# Reshaping a minibinder for molybdenum cofactor biosynthesis protein B

The target was molybdenum cofactor biosynthesis protein B, from bacteria. Its binding site consisted of a strand with accessible backbone, flanked by helices and loops.

Target sequence: MKYTAAIVTVSDKGSVGQREDKSGPALRKMIEDSYDVREMVIVPDEIDIIARTIADLIDTKAIDLVVTTGGTGVAKRDVTPEATKAVLEKELPGFGELMRMESYKITPAAIISRGLCGIRKESIVINLPGSPKAATECLGFVLSALPHTLEKLKGDMSDCGSQ

Starting design, an 84-residue helical minibinder: MSREELEELLAEAAAVLKRRLEYVIEEGLGDSDALWRLYMAFNRVRNVAYDLAGGDTAEAERIVERGLRAAGIDKEELRRALMQ

All structures and outcomes here are computed predictions, unverified by measurement.

At the start, the binder's second helix lay against the target strand around Ile42, reaching target Val16 on one side and Ile49 and Arg52 on the other. Each step made replacements in the best design so far.

## Step 1: W36Q and K75I

The predicted binding outlook for W36Q with K75I was strongly negative. Binder Trp36 had rested against target Ile49, Arg52 and Asp56 while hydrogen bonding to Thr53. Glutamine kept all but the Asp56 contact, and binder position 75 lost only a glancing touch with target Gln18. The missing aromatic surface may explain the decline.

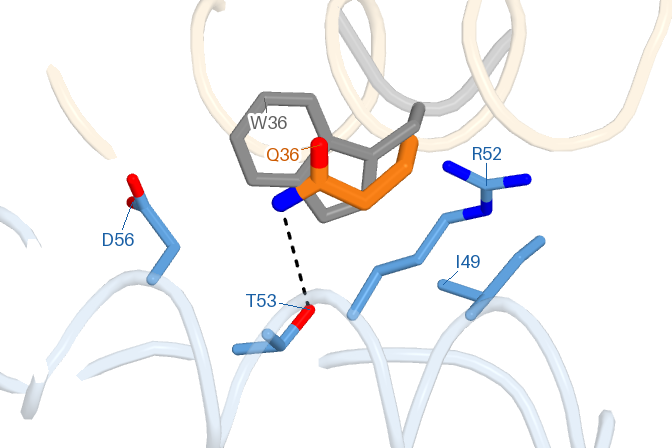
W36Q near target Ile49, Arg52, Thr53 and Asp56, with the old side chain gray, the new one orange and target residues blue. Only one of the repeated predictions is pictured each time, with dashes for its possible hydrogen bonds; the text goes by what most predictions agree on, which may be fewer bonds.

## Step 2: K18L, F42E and N43T

All told, the K18L, F42E and N43T variant was predicted to bind far more weakly. Binder Lys18 and Phe42 had engaged target Val16, and binder Asn43 had hydrogen bonded to the target's Ile42 backbone. The variant could not be placed reliably, though a charge beside valine and a shorter hydrogen bonding side chain were both plausible liabilities.

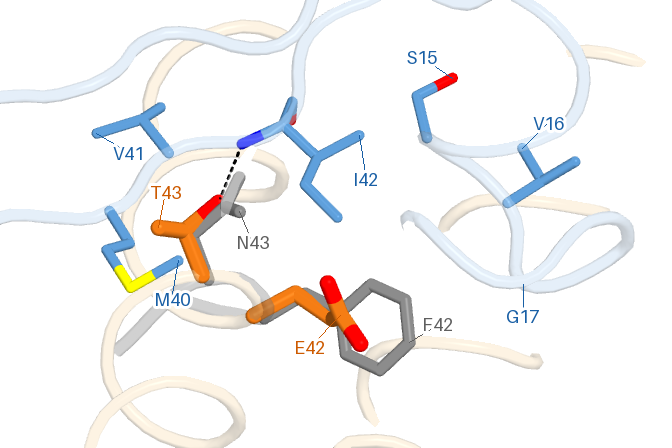
N43T and F42E near target Val16, Val41 and Ile42.

## Step 3: R46W, N47I and K75T

With R46W, N47I and K75T, the binder was expected to associate much less readily. No dependable binding arrangement emerged. Binder Arg46 had hydrogen bonded to the target backbone at Gly14 and Ser15, and binder Asn47 to that at Met40. Isoleucine's side chain cannot make such bonds, and tryptophan lacks arginine's flexible reach.

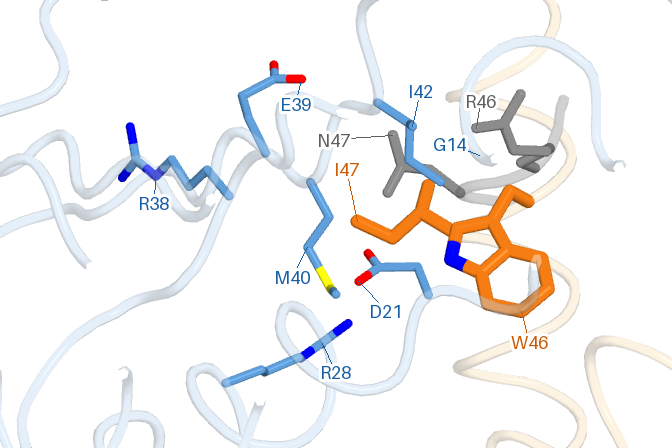
R46W and N47I near target Gly14, Met40 and Ile42.

## Step 4: Y39H and M83R

Predicted affinity after Y39H and M83R stood above that of the starting design, and both were carried forward. The smaller histidine preserved tyrosine's contacts with target Ser15 and Pro44, while binder position 83 had no stable partner before or after. Elsewhere, binder Glu22, Met40 and Leu68 picked up target Gln18, Thr53 and Gly17, respectively, so the benefit may have been indirect.

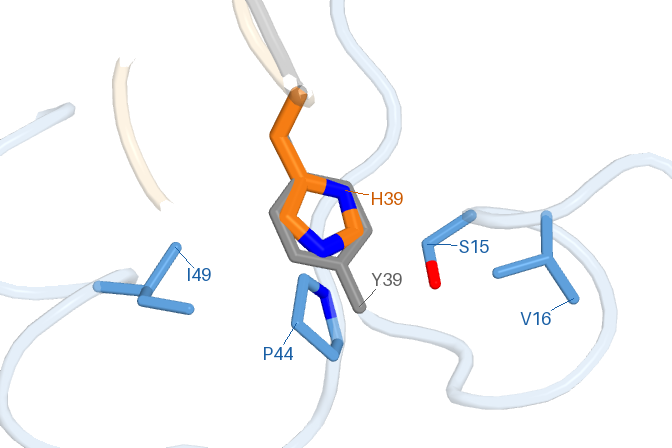
Y39H near target Ser15 and Pro44.

## Step 5: L21V and M40Q

The binder with L21V and M40Q was a far weaker predicted hit than the best design so far. Binder position 40 traded packing against target Thr53 for a hydrogen bond to Asp56, and position 21 lost its faint contact with target Ser15 and Val16. The whole binder shifted, and the new polar contact apparently failed to compensate.

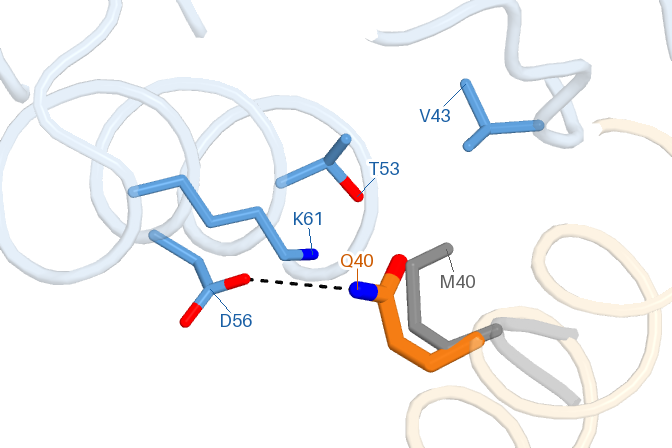
M40Q near target Thr53 and Asp56.

## Step 6: L9R, S32R and H39R

Here's what L9R, S32R and H39R did to this binder: they raised its predicted affinity, and all were kept. Where serine had only grazed target Asp48, binder Arg32 formed a salt bridge. Binder Arg39 retained target Pro44 and exchanged Ser15 for Ile49, while binder Arg9 made no lasting contact. No single replacement could be credited.

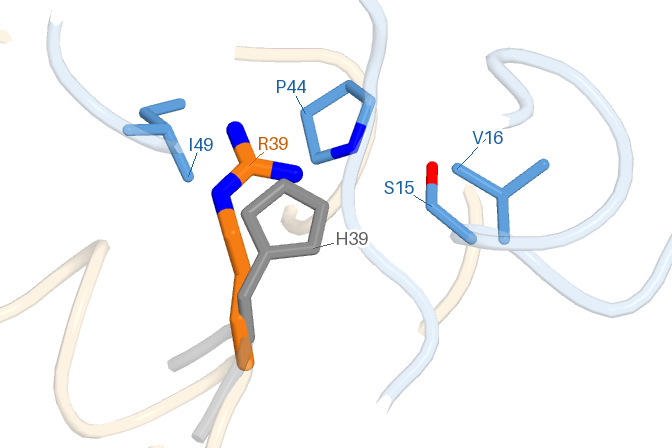
H39R near target Ser15, Pro44 and Ile49.

## Step 7: D51E, L82A and R83V

For D51E, L82A and R83V, the computed binding outlook was sharply negative. Binder position 51 kept its salt bridge to target Arg28. In the binder's fourth helix, however, Ala82 scarcely reached target Val16, which leucine had covered. Binder Val83 touched that valine but gave up arginine's hydrogen bond to target Gln18. These fourth-helix losses seemed the likelier cause.

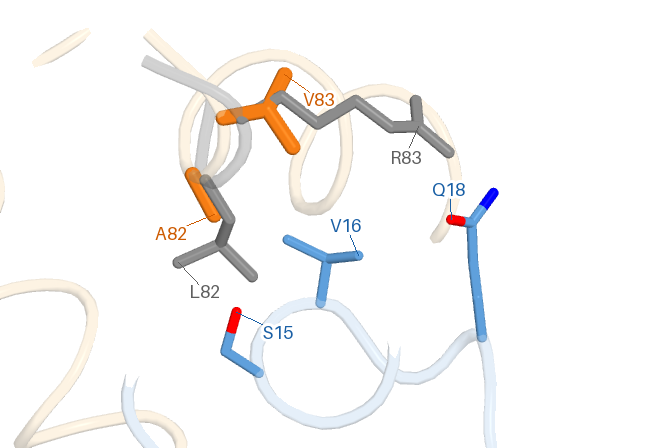
R83V and L82A near target Val16 and Gln18.

## Step 8: R39H and G67A

Overall, the R39H and G67A variant was predicted to bind more strongly, and it became the best design so far. The restored histidine touched target Pro44 but not Ile49, which now met binder Leu35 and Trp36. Binder Arg32 added a salt bridge to target Glu46. Binder position 67 stayed off the interface, though alanine may have steadied its helix better than glycine.

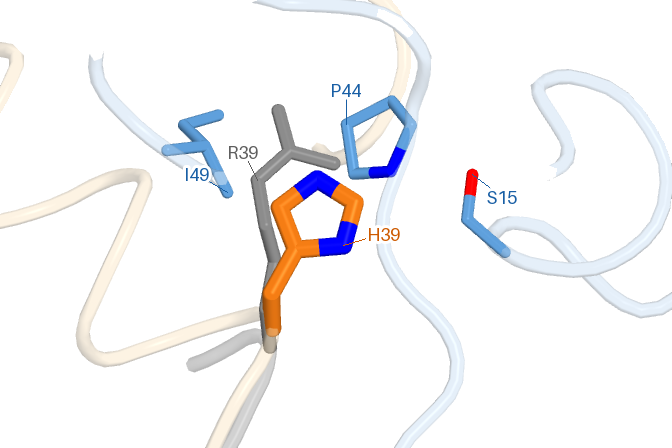
R39H near target Pro44 and Ile49.

## Step 9: R32Y and R79F

The R32Y and R79F variant was expected to associate less readily than the best design so far. Binder Tyr32 exchanged the salt bridges for local packing and a hydrogen bond to the target's Asp48 backbone. Binder Phe79 still touched target Val16 but lost arginine's bonds to the Val16 and Gly17 backbone and its contact with Gln18. Removing that hydrogen bond donor plausibly contributed.

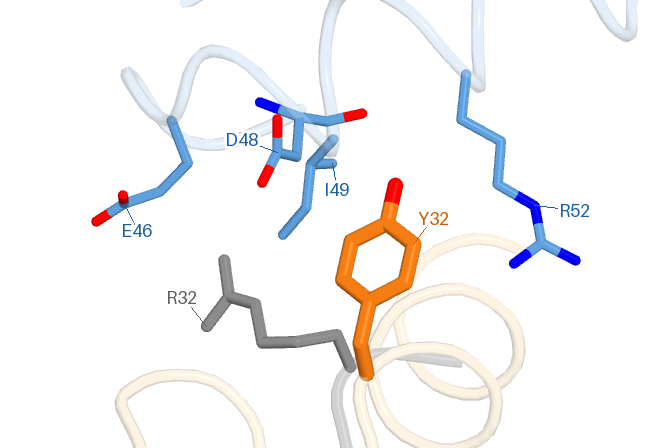
R32Y near target Glu46, Asp48, Ile49 and Arg52.

## Step 10: N43W and R79N

Modelled affinity after N43W and R79N fell far below that of the best design so far. At binder position 43, the backbone hydrogen bond moved from target Ile42 to Met40, and nearby binder Arg46 lost its hold on target Ser15 and Ile42. Binder Asn79 only brushed target Val16, without arginine's backbone bonds. Both crowding and lost reach may have hurt.

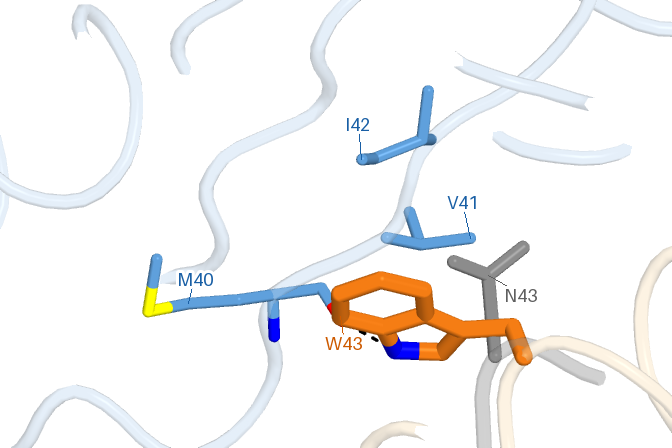
N43W near target Met40, Val41 and Ile42.

## Step 11: E8R and E65D

With E8R and E65D, the binder was predicted to be a comparable hit, and neither replacement was kept. Neither position had a persistent target contact before or after, which probably explains why even a charge reversal was tolerated.

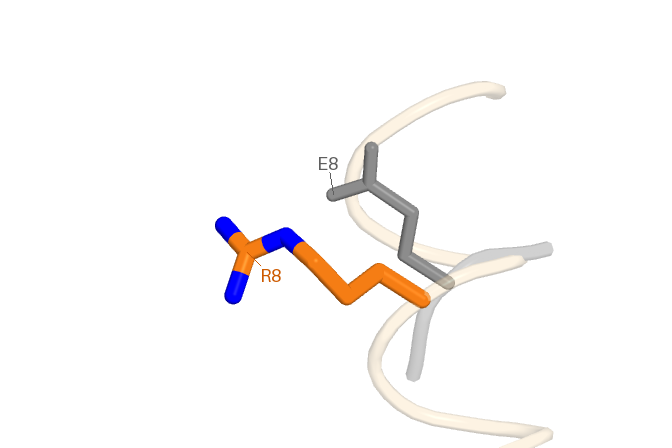
E8R, with no target residue close enough to draw.

## Step 12: R32D, R46P and N47I

Together, R32D, R46P and N47I greatly lowered predicted affinity. The complex was too uncertain to read new contacts from. The replacements removed the salt bridges to target Glu46 and Asp48, along with the side chains that had bonded to the target backbone at Gly14, Ser15 and Met40. Proline could also have distorted the binder's main contact helix.

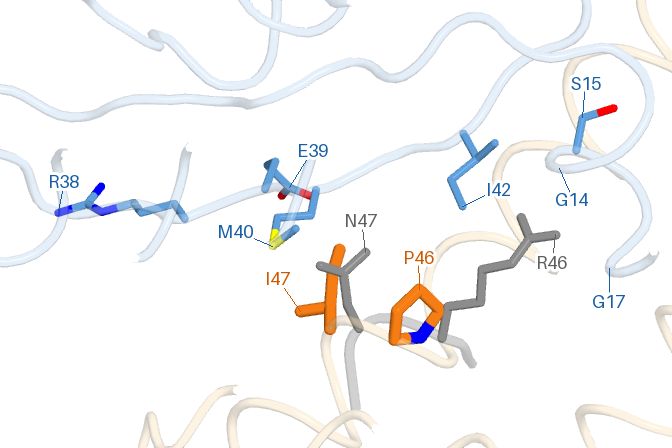
R46P and N47I near target Gly14, Ser15, Met40 and Ile42.

## Step 13: R20Y, F42Y and D51E

The predicted binding outlook for R20Y, F42Y and D51E was about neutral, so none was adopted. Binder Tyr42 lay against target Val16 as phenylalanine had, suggesting that either ring served. Binder position 20 remained out of contact, and position 51 lost what was by then only a marginal touch with target Arg28.

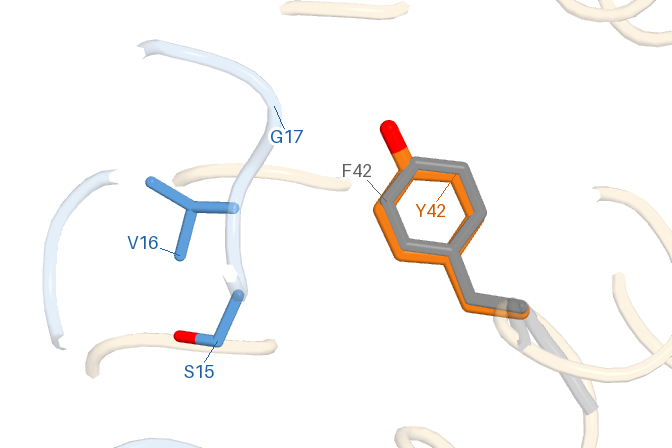
F42Y near target Ser15, Val16 and Gly17.

## Step 14: N43D, R46T and E61R

Taken as a whole, the N43D, R46T and E61R variant was computed to bind far more weakly. Binder Asp43 preserved asparagine's strand contacts, and position 61 still only skimmed target Glu20. Binder Thr46, however, lost all of arginine's contacts with target Gly14, Ser15 and Ile42. That made it the leading suspect, although the new charge at position 43 may also have mattered.

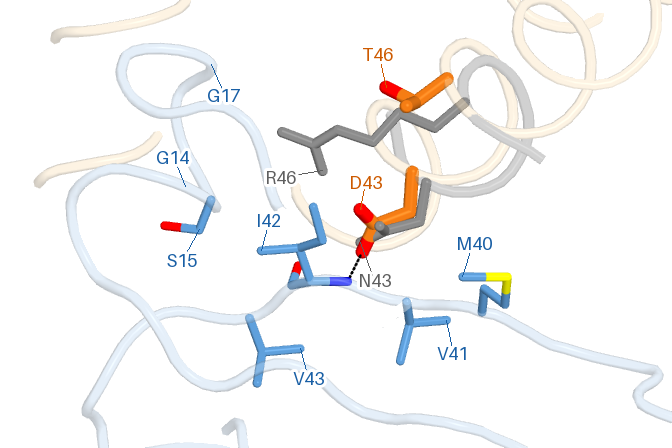
N43D and R46T near target Gly14, Ser15, Val41 and Ile42.

## Step 15: D33W, W36D and N47L

Carrying D33W, W36D and N47L, the binder was expected to associate far less readily. It found no trustworthy position on the target. Binder Asp33 had paired with target Arg52, binder Trp36 had covered the surrounding helix, and binder Asn47 had bonded to the target's Met40 backbone. None of the new side chains seemed chemically suited to the role it inherited.

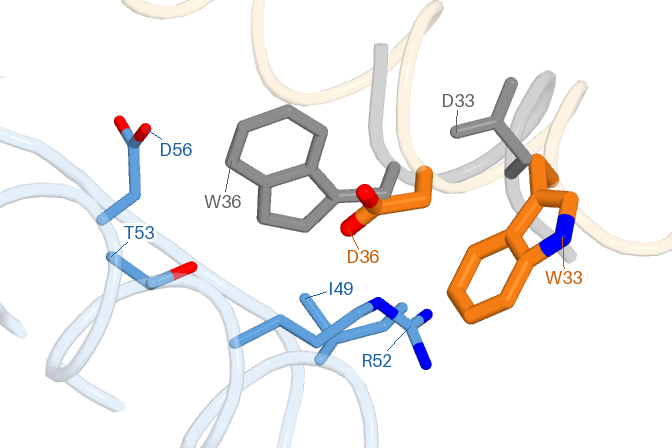
W36D and D33W near target Ile49, Arg52, Thr53 and Asp56.

## Step 16: N43F and R46I

After N43F and R46I, predicted affinity stood far below that of the best design so far. Binder Phe43 touched target Ser15, Val41 and Ile42 but could not supply asparagine's backbone hydrogen bond. Binder Ile46 kept none of arginine's contacts. Hydrophobic bulk appeared to be a poor substitute for polar groups facing exposed backbone.

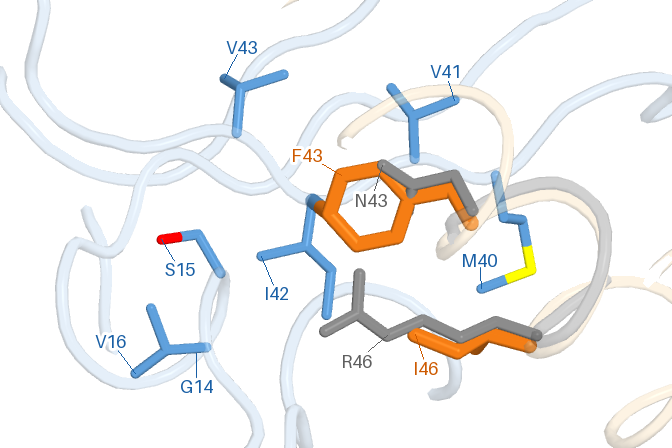
N43F and R46I near target Gly14, Ser15, Val41 and Ile42.

## Step 17: E8R and R32E

The binder with E8R and R32E was a predicted hit comparable to the best design so far, which stayed unchanged. Binder Glu32 lost the salt bridges to target Glu46 and Asp48 and put a negative charge beside the latter, while position 8 remained off the interface. The contacts did not explain this tolerance, which suggested that those bridges contributed little.

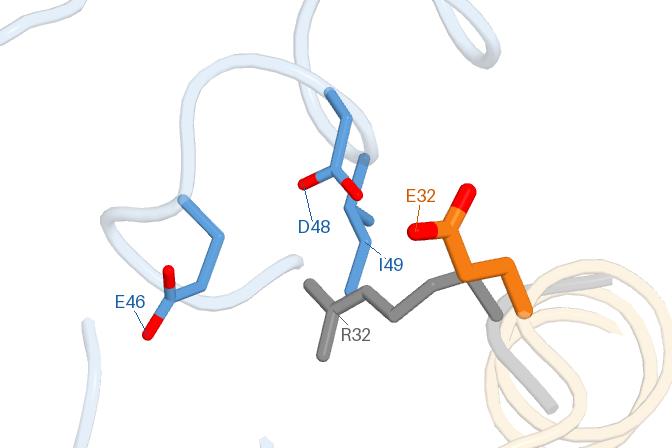
R32E near target Glu46, Asp48 and Ile49.

## The final design

The overall best design came from step 8 and carried L9R, S32R, Y39H, G67A and M83R. It was predicted to bind far better than the starting design, with a confidently modelled interface.

Final sequence: MSREELEERLAEAAAVLKRRLEYVIEEGLGDRDALWRLHMAFNRVRNVAYDLAGGDTAEAERIVERALRAAGIDKEELRRALRQ

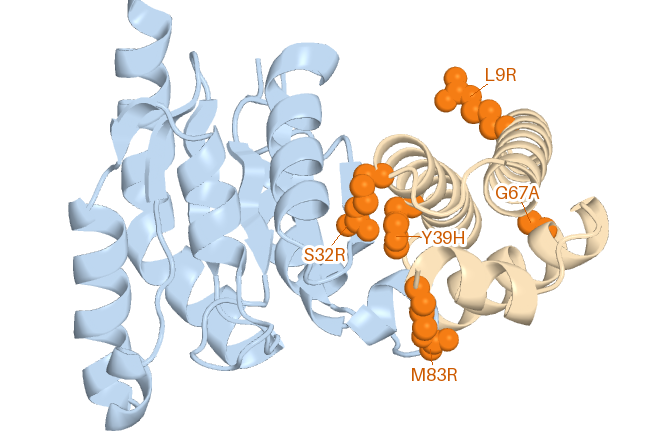
The whole final complex, with the target pale blue, the binder pale orange and side chains that differ from the start as orange spheres.

## What this target wants from a binder

The predictions favored a second helix whose polar side chains reached the target's backbone: binder Asn43 to target Ile42, Arg46 to target Gly14 and Ser15, and Asn47 to target Met40. Every variant that altered any of these fared far worse, although replacements always came in groups, so individual roles remain inferences.

Around that center, they favored broad packing against the target helix bearing Ile49 and Thr53, supplied by binder Leu35, Trp36 and Met40, with binder Asp33 opposite target Arg52. Target Val16 and Gln18 were best served by an aromatic ring at binder position 42, a full-sized hydrophobic side chain at 82, and long hydrogen bond donors at 79 and 83. Histidine at binder position 39 suited target Pro44, though arginine also appeared in an improved design, and position 32 tolerated either charge.

The predictions argued against hydrophobic replacements for the backbone-binding residues, smaller polar side chains at binder position 36, and trimming the fourth helix's contact residues.